Target, a putative CBS (cystathionine beta-synthase) protein from Blastococcus: MRVSDVMTADPTCCSPETTVREAAELMADNDCGCLPVVDEDRHVVGVVTDRDITCRCVAQGKDPETPVAEVMTSQASCCGPDDDVDEVARILSDSKIRRVPVVDAGGCCVGMVAQADLARTDQQQAGDVVGEVSEGTDSPSRA

Starting nanobody, numbered sequentially along its chain: QVQLQESGGGLVQPGGSLRLSCAASGTISFSNILGWYRQAPGKERELVASIFFLGSTYYAESVEGRFTISRDNVKNTLYLQMNSLKPEDTAMYYCRDILTNSWGQGTQVTVSS

Here is the predicted structure of the unmutated complex.
Amino acid sequence: MRVSDVMTADPTCCSPETTVREAAELMADNDCGCLPVVDEDRHVVGVVTDRDITCRCVAQGKDPETPVAEVMTSQASCCGPDDDVDEVARILSDSKIRRVPVVDAGGCCVGMVAQADLARTDQQQAGDVVGEVSEGTDSPSRA
Amino acid sequence: QVQLQESGGGLVQPGGSLRLSCAASGTISFSNILGWYRQAPGKERELVASIFFLGSTYYAESVEGRFTISRDNVKNTLYLQMNSLKPEDTAMYYCRDILTNSWGQGTQVTVSS
């Protein structure tokens, strides 16, 4: 099974100049907690999560007009649409990363995948992680 | 980030083979996507092959079946095995860390009889 079979295709993205307020609005409008951050060429440069906003903006006293570039996870881990689901799930579990952008051969964003989605399709670590992470619940990603 | 170095280029006859290597050094780890690009004289630089951290690959149609990209994540090394080389494969070949947009300086591959 490949990542493209289970990923969220064509996710809503933002730019490094997108403000935290705008990113939060996109998350609310799309019922998600993580947005890929892309440049003008749609090349992935990071991810921003609701946890990033909470911990790196709100908790630090920064205002909502702060650009996401200041609070995002830069150089986020990514995977390919043809990557094997079991291998991605194992590597994300070992690295404690819960979500990653899916990028094409040139680095442009084509999807998002959560560890919980990978684990449920594979069942390989159902007793280890899936019980702790609610399906469909956004989690911080780490680079 | 400018610590990518290619090697393995050279002159080869049609039908021959070459293996290119690209090393990253220091504290910089390769990102999740690496690629080989090439640029022939008078042409734009083009993606030849790319490989993800977990091993999935992409190949340009012109090289599929003849070239094999691979990576060693422990050694931080990227490889391109080029078989059945043709004169049209003559180009400067560049290693790129795609997500960080970091390039090597290139290694020349020349295929001529």

All structures and binding outcomes here are predictions from a structure model, and none has been measured in an assay.

## Step 1: L54→I/G55→A

Both edits fall in the binder's CDR2 loop. L54 rests against target D83 and the helix residues E87, V88 and I91, while G55 has no lasting contact with the target.

The variant ranks far lower than the starting design, which remains the current lead. The model cannot place it reliably on the target. Isoleucine branches closer to the backbone than leucine and may fit the helix poorly, or the loop may need glycine's flexibility. The paired edits leave both possibilities open.

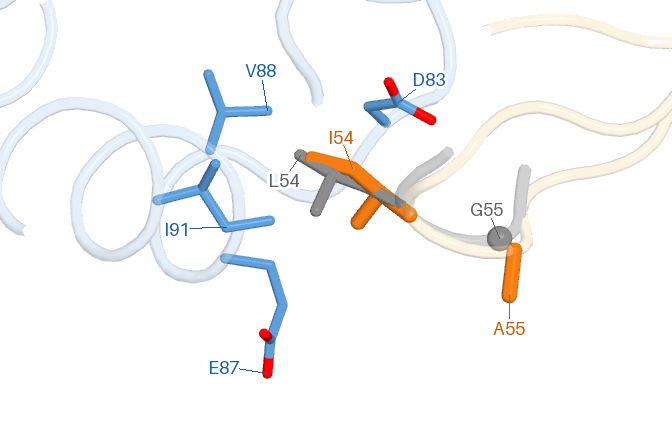
L54→I/G55→A beside target D83, E87, V88 and I91, with old side chains in gray, new ones in orange and target residues in blue. Each close-up shows one of several predicted models, with close polar atoms joined by dashes; a bond that most other predictions lack is treated as absent in the text.

## Step 2: I33→L

In CDR1, the binder's I33 lies against target V103, a strand residue. Leucine keeps the size and nonpolar character but moves the branch point outward.

This design is a better predicted binder and becomes the current lead. L33 only grazes the target stretch from V103 to G107, and binder F53 loses its contact with target I91, so the contacts do not explain the gain.

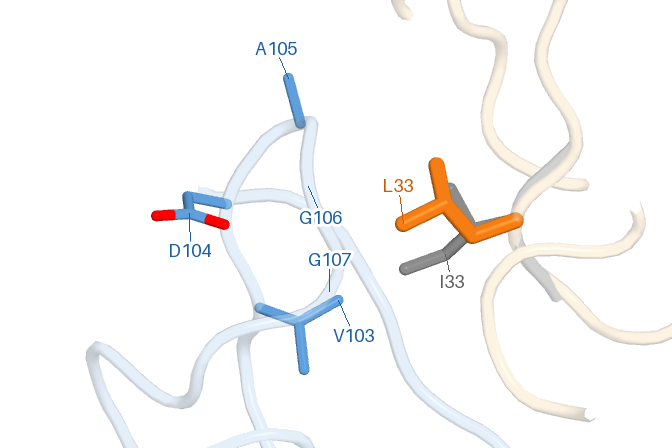
I33→L next to target V103, D104, A105, G106 and G107.

## Step 3: S50→P

The binder's S50, in CDR2, forms a hydrogen bond with the backbone of target A105.

With proline there, the design ranks far below the current lead, and serine stays. No dependable binding arrangement emerges. Proline has no hydroxyl to offer and also constrains the backbone, either of which could unsettle the fit around target A105.

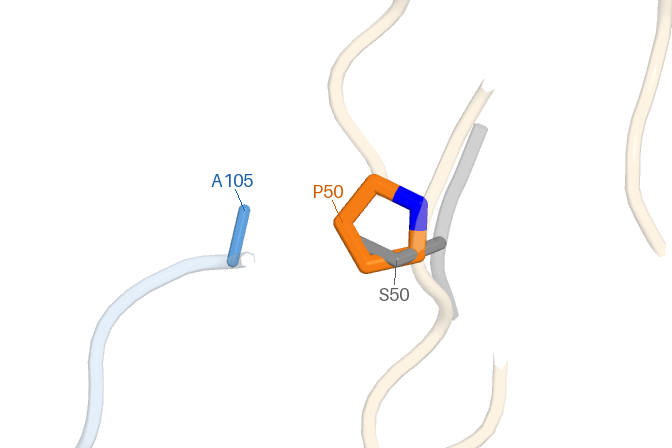
S50→P near target A105, with the variant laid onto the earlier design's pose.

## Step 4: S50→L/S56→Y

Two CDR2 serines give way to larger residues. Binder S50 bonds to the backbone of target A105, while S56 touches target D82 and hydrogen-bonds to D83.

The result is a much poorer predicted binder, and neither edit is kept. Its position on the target is uncertain. Leucine cannot form a side-chain hydrogen bond, and tyrosine holds its hydroxyl much farther out than serine does. Lost bonds or crowding at either site could be responsible.

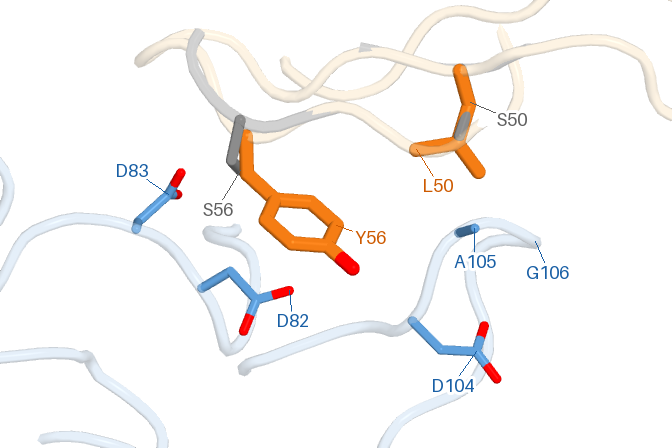
S50→L/S56→Y overlaid on the earlier design's pose, with target D82, D83, D104, A105 and G106.

## Step 5: F52→W/S56→T

The ring of binder F52, in CDR2, sits against target C79, G80 and V103. Nearby, binder S56 contacts target D82 and bonds to D83.

The pair ranks higher, and both edits join I33→L in the current lead. W52 keeps the old ring's contacts, extends to target P81, D104 and A105, and hydrogen-bonds to the backbone of V103. T56 does what serine did. Elsewhere, binder S50 now also presses against target A105, and F53 regains target I91.

Tryptophan offers a broader ring and an NH donor, which suit a surface with accessible backbone. That makes it the likelier source of the gain, although neither edit is tested alone.

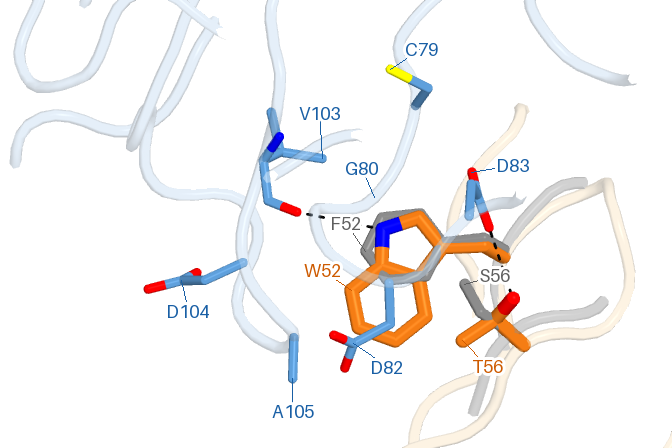
F52→W/S56→T among target C79, G80, D82, D83, V103, D104 and A105.

## Step 6: L33→K

Binder L33 makes only glancing contact with target V103 through G107. Lysine puts a long, positively charged side chain in its place.

The variant ranks much lower, so leucine is retained. The model finds no settled way to dock it. Although target D104 is close, a neighbouring acid does not guarantee a salt bridge. The lysine may instead be partly buried without a partner for its charge.

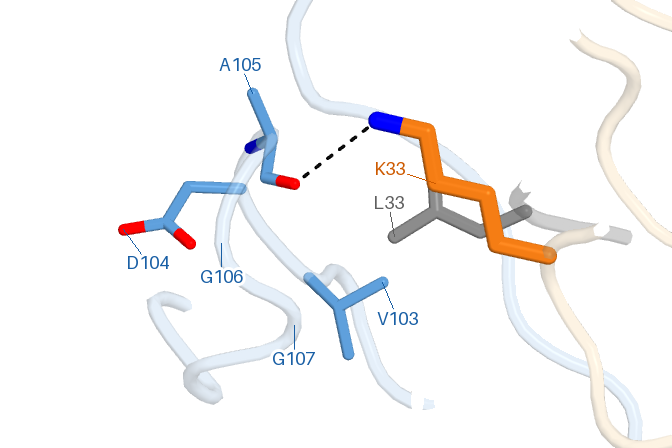
L33→K alongside the target stretch from V103 to G107.

## Step 7: W52→K

The binder's W52 spans target C79 to P81 and V103 to A105, with a hydrogen bond to the V103 backbone.

Lysine here makes a far poorer predicted binder, and the current lead stands. No trustworthy complex is predicted. Lysine can donate hydrogen bonds, but it lacks the flat face shared by phenylalanine and tryptophan, which suggests that this patch favors a broad, uncharged ring.

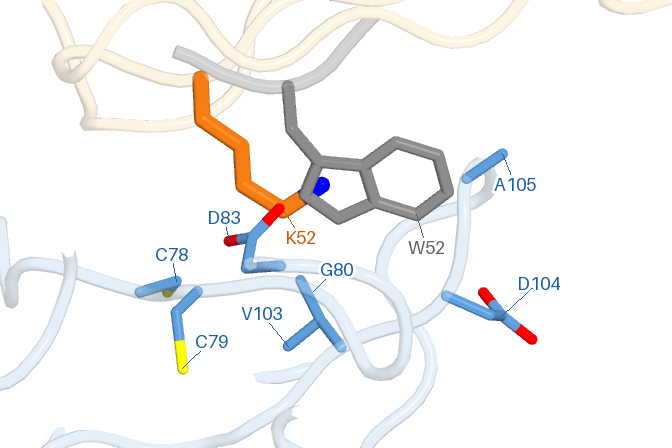
W52→K with target C78, C79, G80, D83, V103, D104 and A105.

## Step 8: S50→V/L54→A

Binder S50 both touches target A105 and bonds to its backbone. L54, in the current lead, lies against target D83, E87 and I91.

This variant ranks lower and is set aside. V50 still touches target A105 but makes no hydrogen bond, and A54 reaches only D83. Binder L47 also loses target A105, while W52 loses its packing against P81 and V103. The missing bond, the lost helix contact or both may loosen the surrounding interface.

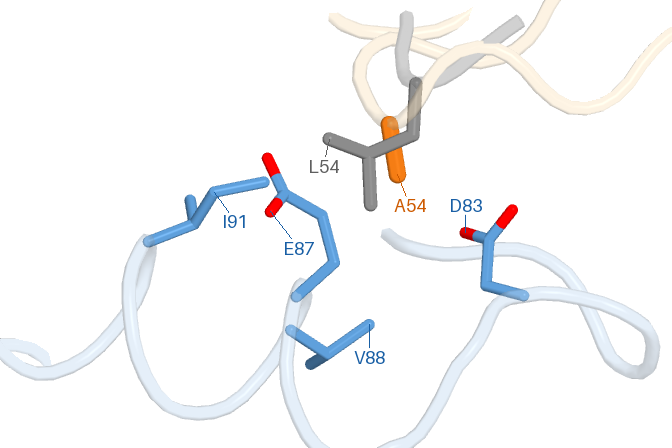
L54→A facing target D83, E87, V88 and I91.

## Step 9: L54→H/I98→G

Binder L54 contacts target D83, E87 and I91. I98 belongs to CDR3 and, in the starting design, leans on target G106.

Together the edits rank far below the current lead and are dropped. The predicted placement is too uncertain to read contacts from. Histidine brings a polar ring to a site that held a nonpolar branch, while glycine removes a side chain and may loosen CDR3. Either could account for the loss.

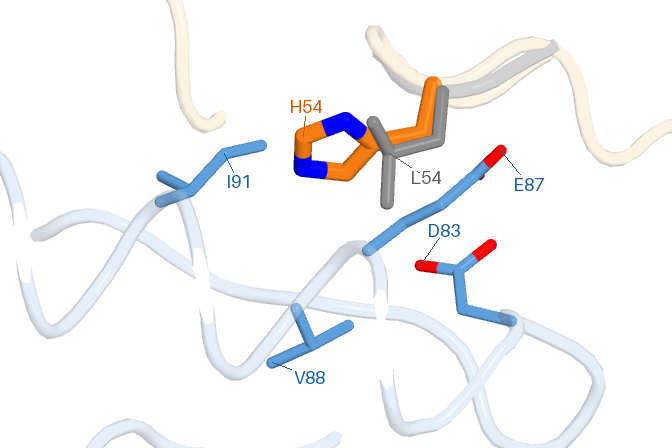
L54→H laid onto the earlier design's pose, near target D83, E87, V88 and I91.

## Step 10: Y58→T

At the end of CDR2, binder Y58 rests on target A105. Threonine keeps a hydroxyl but gives up the ring.

The design is a much poorer predicted binder, so tyrosine stays. The model no longer settles on a binding mode. Threonine is probably too short to cover target A105, and the ring may also support neighbouring binder residues. A modest-looking contact can belong to an important residue.

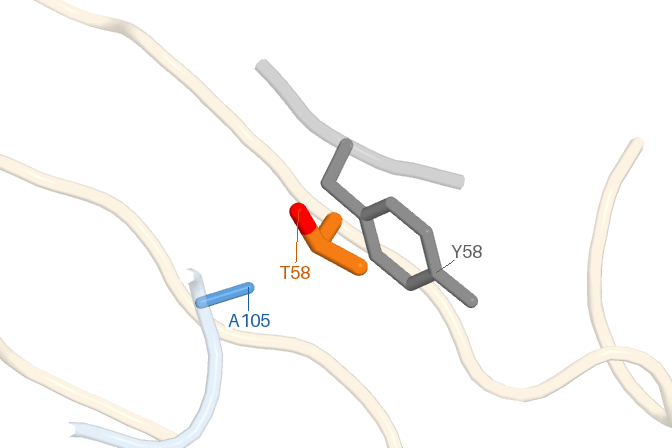
Y58→T beside target A105.

## Step 11: L54→N

Here binder L54, which meets target D83, E87 and I91, changes on its own. Asparagine is similar in shape but ends in a polar amide.

It ranks far lower, and the current lead keeps leucine. N54 merely brushes target D83 and loses the helix. Binder W52 gains target C78 but loses P81, N32 loses its bond to the target C78 backbone, and S50 no longer presses on target A105.

Despite the nearby acids, this site seems to favor a nonpolar side chain that can meet target I91 and the carbon portions of D83 and E87. The alanine variant in step 8 also loses the helix yet falls less far, so the amide may carry a cost of its own.

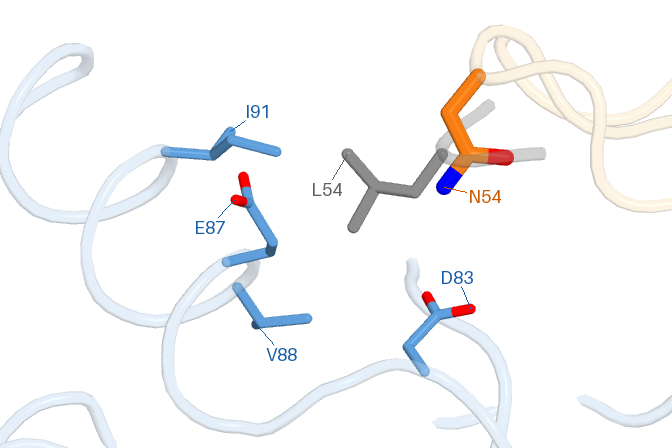
L54→N with target D83, E87, V88 and I91.

## Step 12: L33→G/R96→H

Both binder residues touch the target lightly: L33 skims V103 through G107, and R96, in CDR3, just reaches G106.

A far poorer predicted binder results, and neither edit is carried forward. It has no well-defined place on the target. Such faint contacts hardly explain so large a drop. One or both residues may help hold the binder's loops in shape.

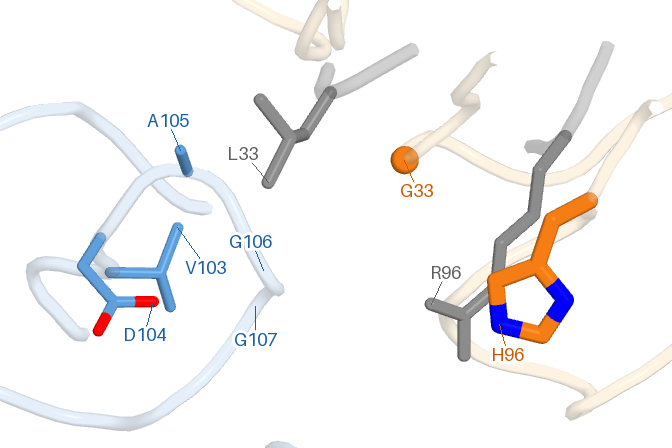
L33→G/R96→H near target V103, D104, A105, G106 and G107.

## Step 13: S50→D

Binder S50 sits against target A105 and bonds to its backbone. Aspartate is also polar, but larger and negatively charged.

The variant ranks much lower, leaving serine in place. The model gives no reliable complex. Charged aspartate cannot donate a hydrogen bond from its side chain and may be repelled by backbone oxygens in the target loop. Taken with the proline, leucine and valine variants, this points to a preference for a small, neutral donor.

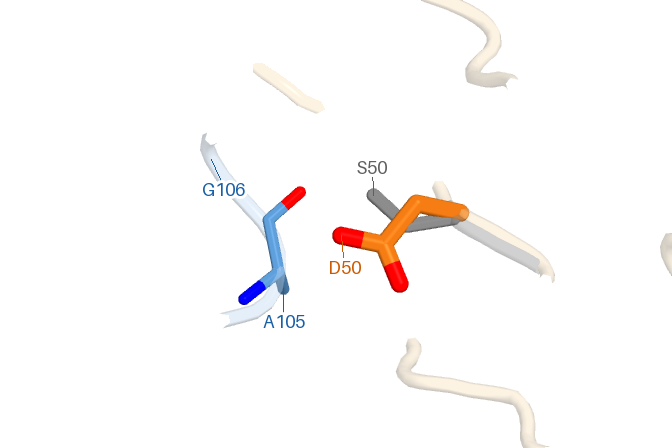
S50→D superimposed on the earlier design's pose, beside target A105 and G106.

## Step 14: N32→D

In CDR1, binder N32 hydrogen-bonds to the backbone of target C78. Aspartate has nearly the same shape and adds a negative charge.

This design ranks higher and takes over as the current lead. D32 keeps the bond to target C78, while binder F53 loses its firm contact with target I91. A carboxylate may be a better acceptor for a backbone NH, but no new contact accounts for the improvement.

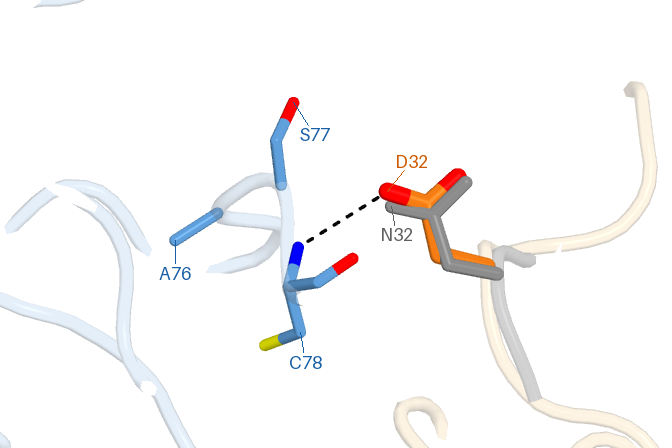
N32→D next to target A76, S77 and C78.

## Step 15: F53→L

Binder F53, in CDR2, now only grazes target I91. Leucine is smaller and still nonpolar.

The variant ranks about level with the current lead, which keeps phenylalanine. L53 makes no persistent contact with the target. The ring probably contributes little, consistent with its I91 contact coming and going in earlier steps.

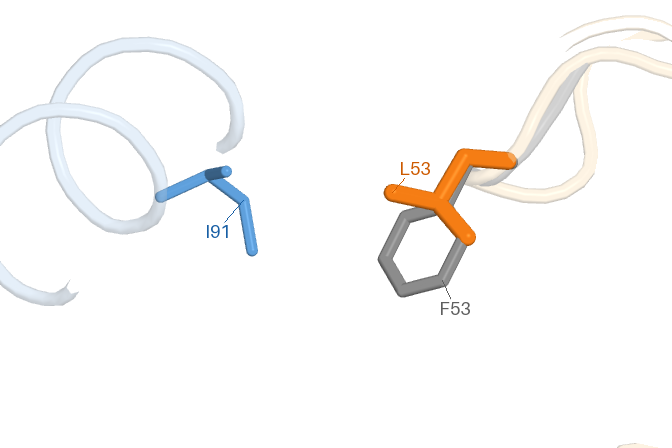
F53→L near target I91.

## The resulting design

The best design overall comes from step 14 and carries N32→D/I33→L/F52→W/S56→T. It ranks far higher than the starting nanobody, and its interface is predicted with confidence.

Its sequence: QVQLQESGGGLVQPGGSLRLSCAASGTISFSDLLGWYRQAPGKERELVASIWFLGTTYYAESVEGRFTISRDNVKNTLYLQMNSLKPEDTAMYYCRDILTNSWGQGTQVTVSS

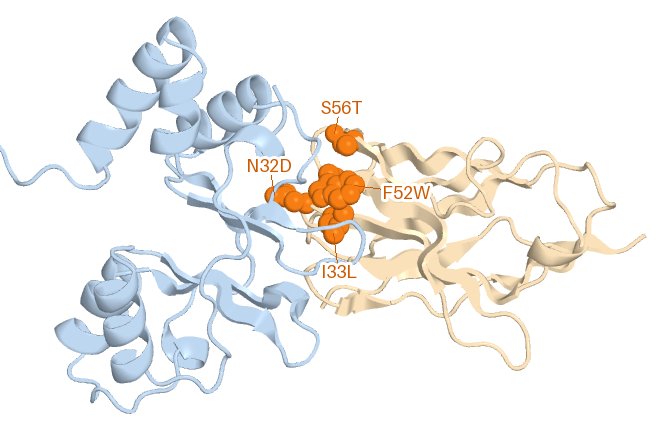
The whole final complex, with the target in pale blue, the binder in pale orange and side chains that differ from the start as orange spheres.

## What this target wants from a binder

The predictions favor an interface built mainly on CDR2. Binder position 52 suits a large aromatic residue, with tryptophan covering target C79 to P81 and V103 to A105 and bonding to the V103 backbone. Position 54 suits leucine, which reaches the target helix at E87, V88 and I91. Around target A105, the favored arrangement is a small hydrogen-bonding serine at binder position 50, joined by the Y58 ring and framework L47. At position 56, serine and threonine both supply the bond to target D83.

In CDR1, the predictions prefer aspartate at 32, bonded to the backbone of target C78, and leucine at 33, despite its light contact. CDR3 completes the modelled interface, with L99 against target C78 and V103 and T100 against Q75, though neither position is varied. Binder position 53 appears tolerant, at least of leucine.

The predictions argue against lysine at binder position 33 or 52, proline or aspartate at 50, asparagine at 54 and threonine at 58. Nonpolar branched residues at 50, the other replacements at 54, glycine at 33, tyrosine at 56 and the edits at 55, 96 and 98 appear only in lower-ranking pairs, so their individual costs remain unknown. The favored edits all stay close to the original side chain's shape and preserve the existing hydrogen bonds.